Interviewer: Which surface does this nanobody cover? Its target is an HTH LytTR-type domain-containing protein from an unclassified Flavihumibacter, possibly just one domain of it.

The target sequence is MVTEELLIRNGKKWVVVPQTQIKYIVSENKLCKVVTATHEYLLSTPLQVLEADLPGHVFIKVHRSCIVAWSSITAITDSAIFIDKLELPVSRKILMDIKNRYQKKYY

The starting nanobody is QVQLVESGGGLVQAGGSLRLSCTASGRTDGIVQNAWFRQAPGKEREFLATVGWLSGITYYMDSVKGRFTISRDKGKNTVYLQMDSLKPEDTAVYYCTALRMGDSFTQYWGQGTQVTVSS

Here is the predicted structure of the unmutated complex.
Amino acid sequence: MVTEELLIRNGKKWVVVPQTQIKYIVSENKLCKVVTATHEYLLSTPLQVLEADLPGHVFIKVHRSCIVAWSSITAITDSAIFIDKLELPVSRKILMDIKNRYQKKYY
Amino acid sequence: QVQLVESGGGLVQAGGSLRLSCTASGRTDGIVQNAWFRQAPGKEREFLATVGWLSGITYYMDSVKGRFTISRDKGKNTVYLQMDSLKPEDTAVYYCTALRMGDSFTQYWGQGTQVTVSS
């Protein structure tokens, strides 16, 4: 199994989505939405299954309805993360986990 | 469900100002971000500005930066767009949005308010 791409059914075809292009994945009305810079893809796969299948060094679940790519986080505050202009409030535990990943590279 | 109602649109001469309001009702707990978009006839919808509901931190597209100001009043569940130095090319229907993060990650849209800038 190739772990660096997702194969997503879209109409009558399957679309290959590289993990490196994914910014975040969210639950939306019983579906998952995979968001890239250029496209959004809808999946019937539960977010919990995607969380288990996706590598933890590339993605982090920051809310019960939201998984983000580490590389897409552009800023961190006392209570939230940013993906460019999108502000996502996160729990203290999640914030500590994120801070620990960067602890030796702050200035 | 979240309902959004825009107001404050109208006709104004170039160089003038307008202030748009957008009030949220319904399940407003869990709103994390608000934004303004606009759509001119025959064009695709254009993102303009966003504000974080909790932080008040803002972002603006270059086309409106310095002329438009987004803000919010948490006590009134209201987001505002102050539009100064208006130009005829700002003529459009203006839409507000709210992003809610709960069991579902959902973006809600208002019905829009018309802004017309005459030369």

Designer: It covers the target's strand residues Val26 to Glu28 and Leu86 to Pro89, along with Asn29, His63 to Ser65, Phe82 and Lys85. Numbering is sequential along each chain, not by an antibody scheme. Every structure and binding effect here is a prediction, and none is measured. Each mutant is compared with the parent, the best design so far.

Interviewer: What does Leu54Trp do in the nanobody's CDR2?

Designer: Leu54 has no steady contact with the target. The mutant scores far below the parent, and no reliable pose emerges. The contacts don't explain this, though tryptophan may be too bulky.

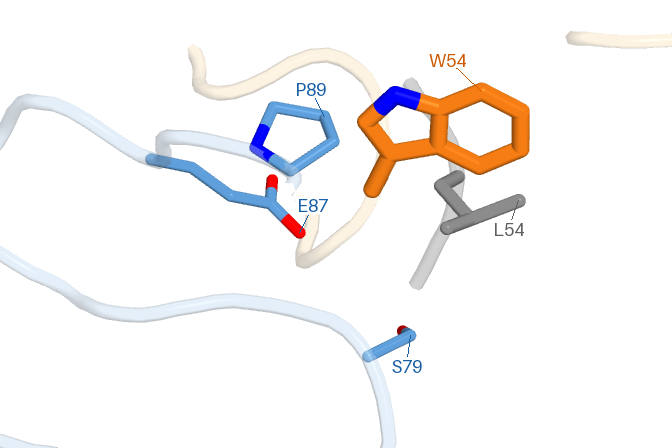
Leu54Trp near target Ser79, Glu87 and Pro89, with the old side chain gray, the new one orange and target residues blue. Throughout, dashed lines are the polar contacts of just the one model drawn; a bond that most other predictions lack is treated as absent in the text.

Interviewer: And Thr50Gln together with Ser104Tyr?

Designer: Thr50 in CDR2 rests against the target's Lys85, and Ser104 in CDR3 hydrogen-bonds to the backbone of target Asn29. The pair underperforms heavily in silico, leaving the complex uncertain. Both mutations enlarge small contact residues, so either might crowd the interface.

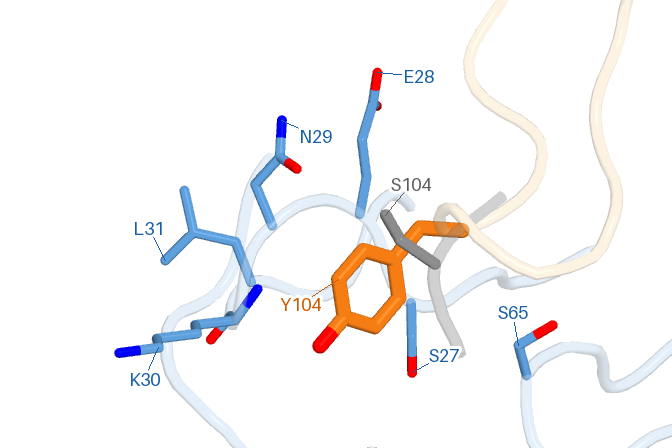
Ser104Tyr overlaid on the parent's pose, near target Ser27 to Leu31 and Ser65.

Interviewer: What about Met101Tyr?

Designer: Met101, in CDR3, lies against target His63 and Pro89. Tyrosine comes out far behind in the prediction, with no dependable placement. A flexible methionine can probably settle between those rings where a rigid aromatic cannot.

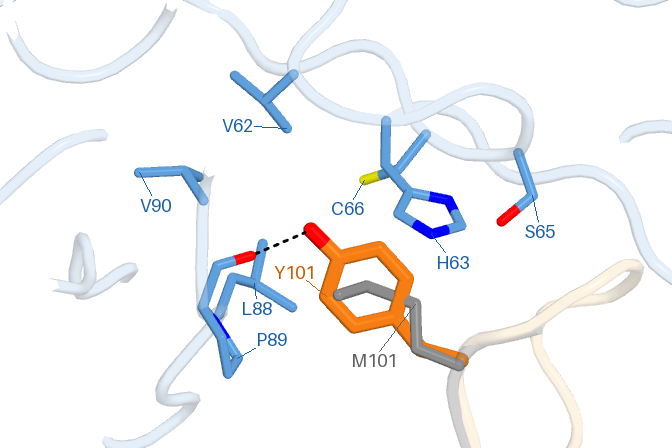
Met101Tyr with target residues including His63 and Pro89.

Interviewer: How does Ser55Asn fare?

Designer: Ser55, in CDR2, hydrogen-bonds to the target's Glu87. The mutant ranks much lower, and its binding mode is unresolved. Asparagine can also donate hydrogen bonds, so serine's short reach and geometry may be what matters.

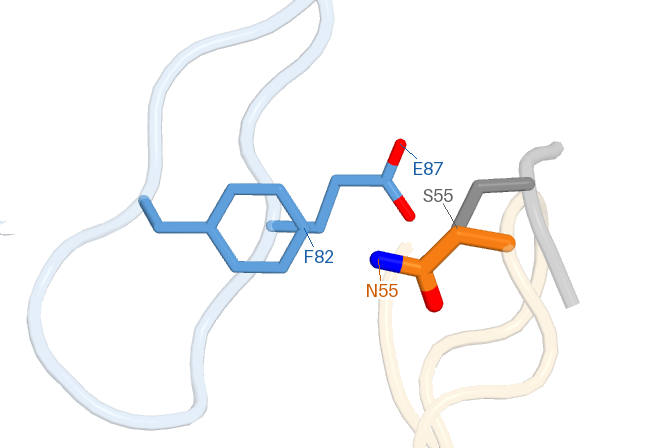
Ser55Asn beside target Phe82 and Glu87.

Interviewer: What if Ser104Tyr is made alone?

Designer: It replaces the serine bonded to target Asn29's backbone, and is predicted to bind more weakly. The tyrosine lies across target Ser27, Glu28, Asn29 and Lys30, without that bond. Nanobody Ser55 adds a bond from its backbone to target Glu87 and Phe105 reaches target Cys66, while Gln33 leaves target Leu86. Extra packing apparently doesn't repay the losses. The drop is smaller than with the pair, which suggests Thr50Gln adds harm there.

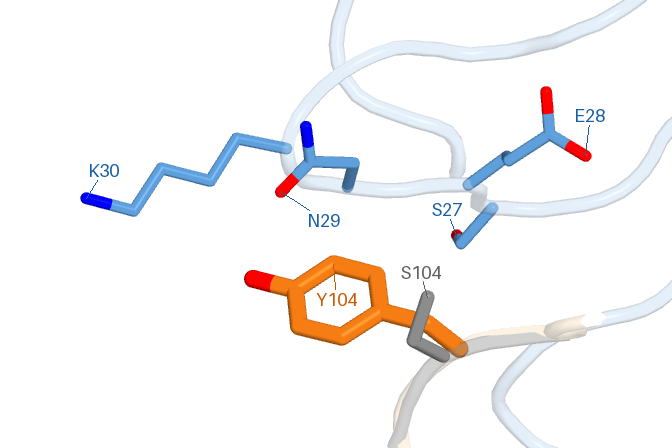
Ser104Tyr with target Ser27, Glu28, Asn29 and Lys30.

Interviewer: And Ser104Leu?

Designer: Again the starting point is the serine's bond to target Asn29. Leucine scores far below the parent and yields no trustworthy pose. Neither replacement has a hydroxyl close to the main chain, which may explain both results. Size alone cannot, since the larger tyrosine loses less.

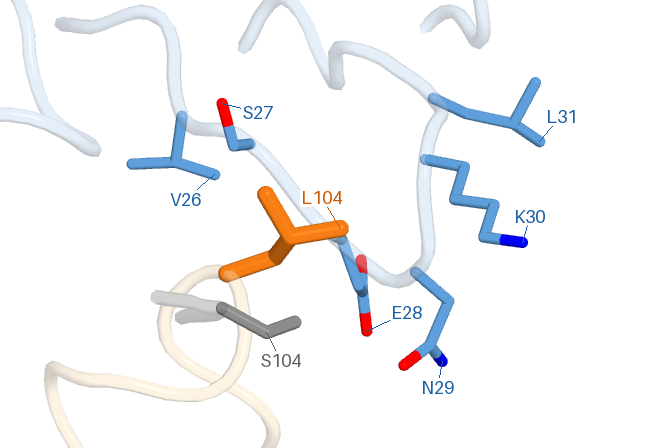
Ser104Leu overlaid on the parent's pose, near target Val26 to Leu31.

Interviewer: What happens with Gly52Met and Asp103Thr?

Designer: Gly52 in CDR2 only grazes target Glu87, while Asp103 in CDR3 forms a salt bridge with target Arg64. This mutant underperforms by a wide margin in silico, with no settled pose. Methionine may be too long, or threonine a poor partner for arginine; the effects can't be separated.

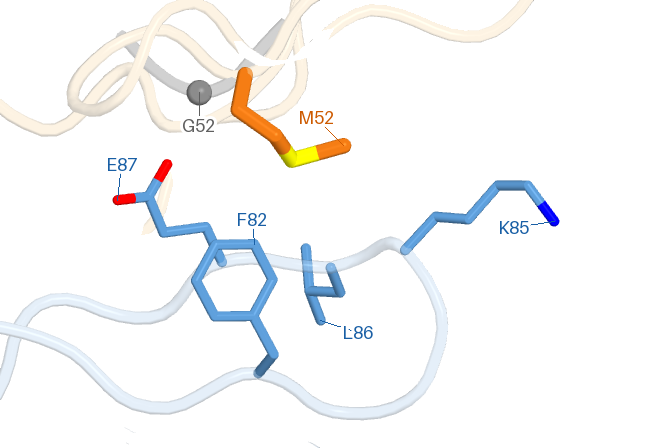
Gly52Met near target Phe82, Lys85, Leu86 and Glu87.

Interviewer: How about Met101Leu with Gly102Ala?

Designer: Met101 contacts target His63 and Pro89, and the backbone of Gly102 hydrogen-bonds to target Ser65. The mutant ranks far lower and cannot be placed reliably. Leucine's branching might fit poorly, or alanine might restrict a turn that relies on glycine.

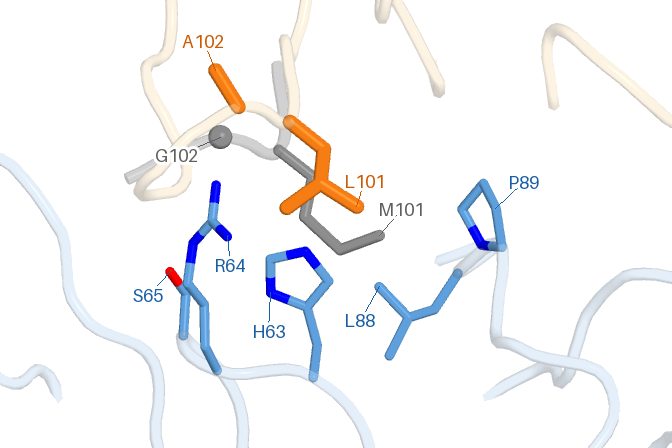
Met101Leu and Gly102Ala near target His63, Arg64, Ser65 and Pro89.

Interviewer: What does Tyr59Phe do?

Designer: Tyr59, in CDR2, leans on target Lys85. Phenylalanine outperforms it in silico, so this mutant becomes the parent. The ring keeps that contact, although nanobody Met101 loses touch with target Pro89. Lysine's hydrocarbon stem suits a nonpolar ring, and removing a hydroxyl with no evident target partner may lower the cost of shedding water.

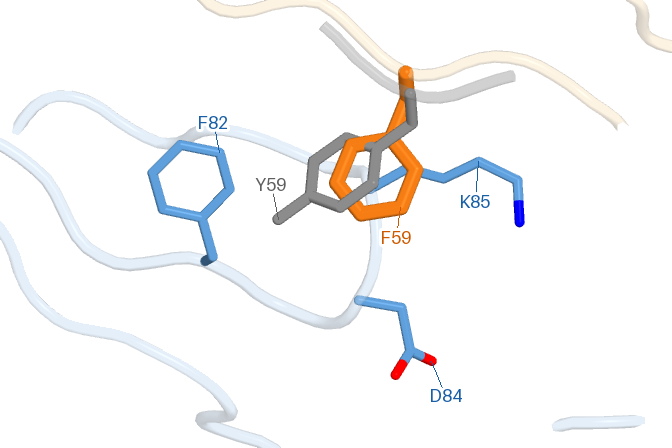
Tyr59Phe beside target Phe82, Asp84 and Lys85.

Interviewer: What about Val32Ile together with Gly52Pro?

Designer: Val32 in CDR1 touches target Pro89, and Gly52 just brushes target Glu87. The pair is predicted to bind more tightly, and both join Phe59 in the new parent. Ile32 stays on Pro89, and Pro52 now packs against Glu87. Nanobody Gln33 gains a bond to Glu87's backbone, Ser55 bonds to Glu87 through its own backbone, and Thr50 registers against target Lys85, while Ile57 leaves target Phe82. Leu54 and Met101 also touch Pro89 in this model. Proline may steady CDR2 and isoleucine may fill more space, but neither can be credited alone.

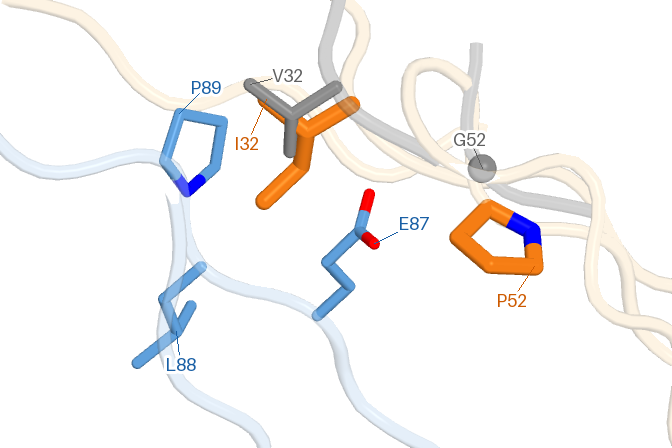
Val32Ile and Gly52Pro with target Glu87, Leu88 and Pro89.

Interviewer: And Phe59Trp with Phe105Ser?

Designer: Phe59 sits on target Lys85. Phe105, in CDR3, covers target Val26 and Leu88 and makes a main-chain hydrogen bond with target Ser27. The mutant comes out far behind in the prediction. Trp59 still meets Lys85, and Ser105 keeps Val26 and the main-chain bond, but Leu88 is lost, as is Met101's contact with target Pro89. Uncovering that hydrophobic patch is a plausible cause, though tryptophan may contribute.

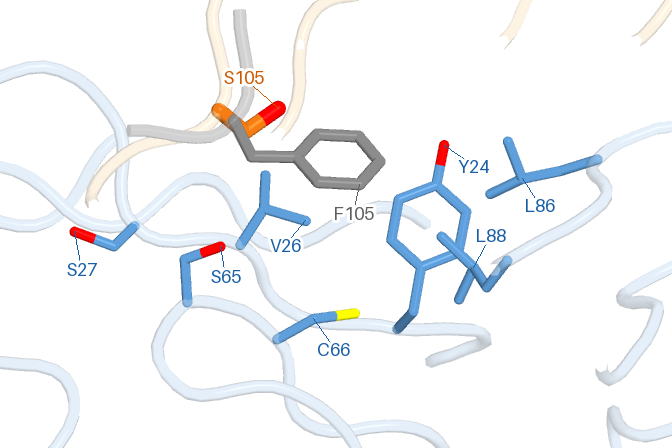
Phe105Ser with target residues including Val26, Ser27 and Leu88.

Interviewer: What comes of Leu54Gly and Gly102Pro?

Designer: In this parent Leu54 rests on target Pro89, and Gly102 bonds through its backbone to target Ser65. The pair scores far below the parent, without a credible pose. Glycine removes the packing side chain, while proline constrains the backbone and lacks an amide hydrogen. Either could be responsible.

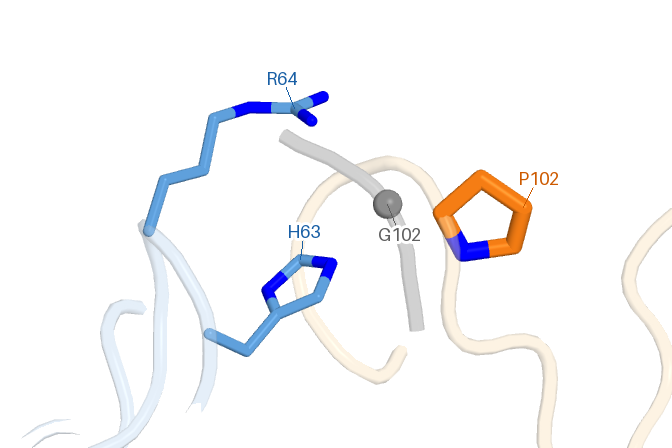
Gly102Pro near target His63 and Arg64.

Interviewer: And Pro52Asn alone?

Designer: Pro52 nestles against target Glu87. With asparagine, the nanobody is predicted to bind much more weakly. Asn52 keeps that contact and hydrogen-bonds to the backbones of target Lys85 and Glu87, and Leu54 also reaches Glu87. But nanobody Gln33 loses its bond to Glu87's backbone, and Thr50 and the framework's Phe47 come off Lys85. The new bonds seem to come at the expense of the neighbours' fit.

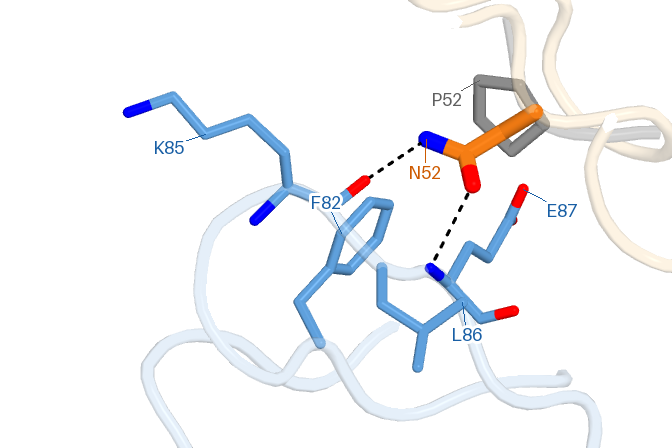
Pro52Asn with target Phe82, Lys85, Leu86 and Glu87.

Interviewer: How does Ser55Phe with Gln107Arg do?

Designer: Ser55 holds target Glu87 through both side chain and backbone, whereas Gln107 in CDR3 scarcely reaches target Glu28. The mutant ranks far lower, and its pose is uncertain. Losing the serine hydroxyl is the likelier cause, given Ser55Asn, but arginine's effect isn't isolated.

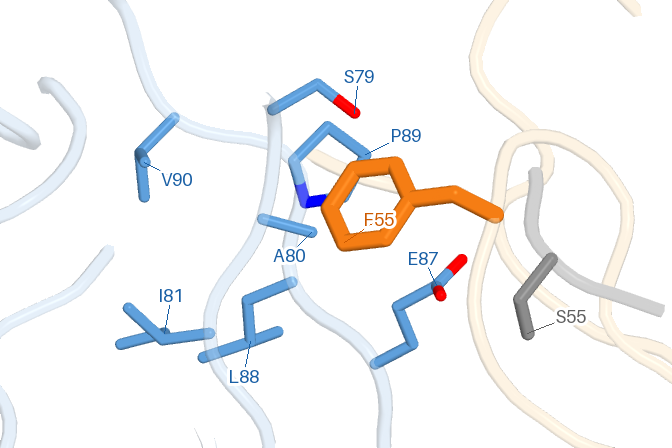
Ser55Phe overlaid on the parent's pose, near target Ser79, Ala80, Glu87 and Pro89.

Interviewer: What about Phe59Leu and Thr106Ser?

Designer: Phe59 lies along target Lys85, and Thr106 in CDR3 only skims target Glu28 and Asn29. Together the mutations underperform the parent in silico. Both new residues keep those contacts, but nanobody Gln33 slips off target Leu86. Leucine may cover the lysine less well than a flat ring, although Ser106 could share the blame.

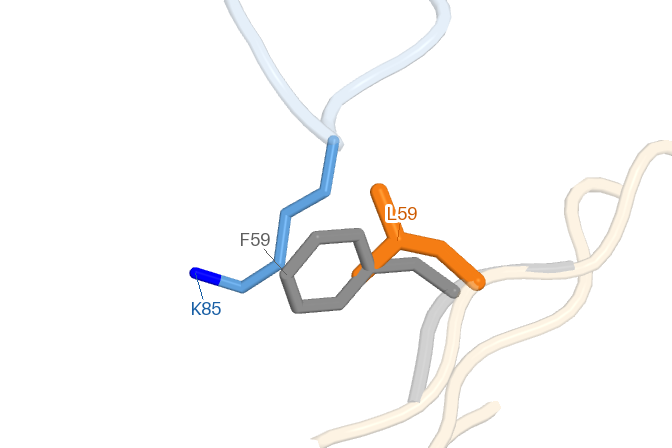
Phe59Leu beside target Lys85.

Interviewer: And Pro52Asp with Ser55Lys?

Designer: Both old residues engage target Glu87, the proline by packing and the serine by hydrogen bonding. The mutant comes out far behind in the prediction, with no convincing pose. Aspartate may repel the glutamate, and lysine, despite its complementary charge, may be too long to replace serine.

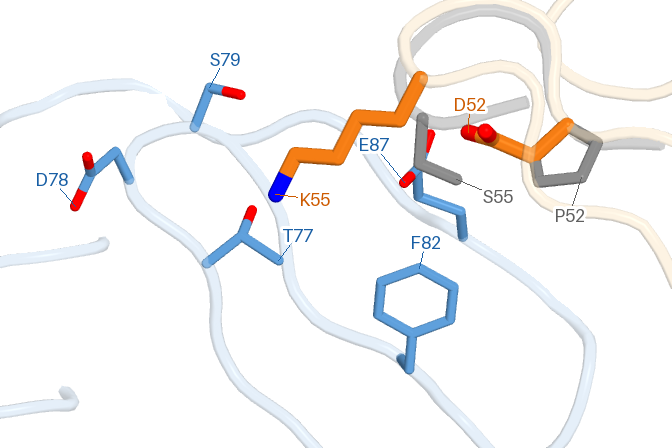
Pro52Asp and Ser55Lys overlaid on the parent's pose, near target Asp78, Phe82 and Glu87.

Interviewer: What do Ser55Glu and Thr106Glu do together?

Designer: Ser55 bonds to target Glu87, and Thr106 sits at the fringe of target Glu28 and Asn29. This pair scores far below the parent, and the arrangement is unresolved. Each mutation puts a negative charge near a target glutamate, so repulsion at either site is plausible.

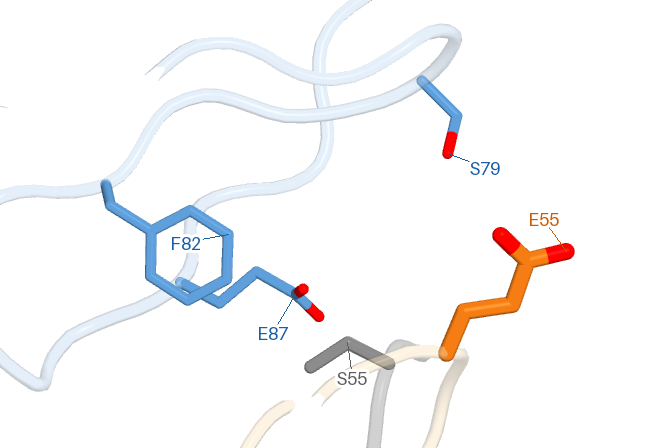
Ser55Glu overlaid on the parent's pose, near target Ser79, Phe82 and Glu87.

Interviewer: And Asp103Asn?

Designer: Asp103 makes the salt bridge to target Arg64. The mutant ranks about level with the parent, which stays unchanged. Asn103 hydrogen-bonds to the arginine instead, and Leu54 picks up target Glu87. A similarly shaped polar group apparently suffices without the charge.

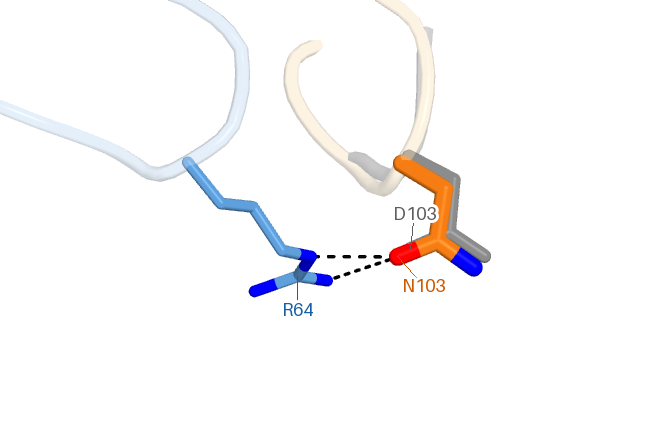
Asp103Asn with target Arg64.

Interviewer: Which design is best overall?

Designer: The one carrying Val32Ile, Gly52Pro and Tyr59Phe. It is predicted to bind much more tightly than the starting nanobody, and its modelled interface is confident.

Its sequence is QVQLVESGGGLVQAGGSLRLSCTASGRTDGIIQNAWFRQAPGKEREFLATVPWLSGITFYMDSVKGRFTISRDKGKNTVYLQMDSLKPEDTAVYYCTALRMGDSFTQYWGQGTQVTVSS

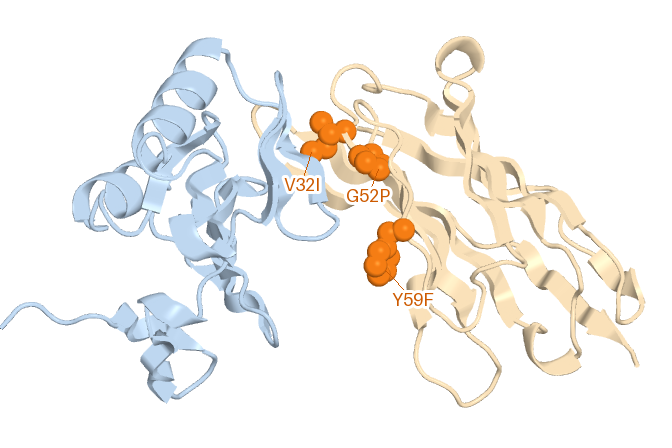
The whole final complex, with the target pale blue, the nanobody pale orange and side chains that differ from the start as orange spheres.

Interviewer: So what does this target want from a binder?

Designer: The predictions favor a close fit along the target's Lys85 to Pro89. Lys85 takes packing from nanobody Phe47, Thr50 and Phe59, with phenylalanine preferred to tyrosine at 59. Gln33 supplies hydrogen bonds to the target backbone. Target Glu87 suits compact Pro52 and the small hydroxyl of Ser55, while target Pro89 takes nonpolar Ile32, Leu54 and Met101.

In CDR3, they favor flexible methionine at 101 against target His63, glycine at 102 by target Ser65, aspartate or asparagine at 103 for target Arg64, serine at 104 for target Asn29's backbone, and phenylalanine at 105 over target Val26 and Leu88.

They argue against aromatic bulk at nanobody positions 54 and 101, larger residues at 55 and 104, and asparagine at 52. Less certainly, because the evidence comes from paired mutations, they disfavor glutamine at 50, replacing Gly102, shrinking Phe105 and placing acidic residues near the target's glutamates. Added contacts need not improve predicted binding when existing ones are lost.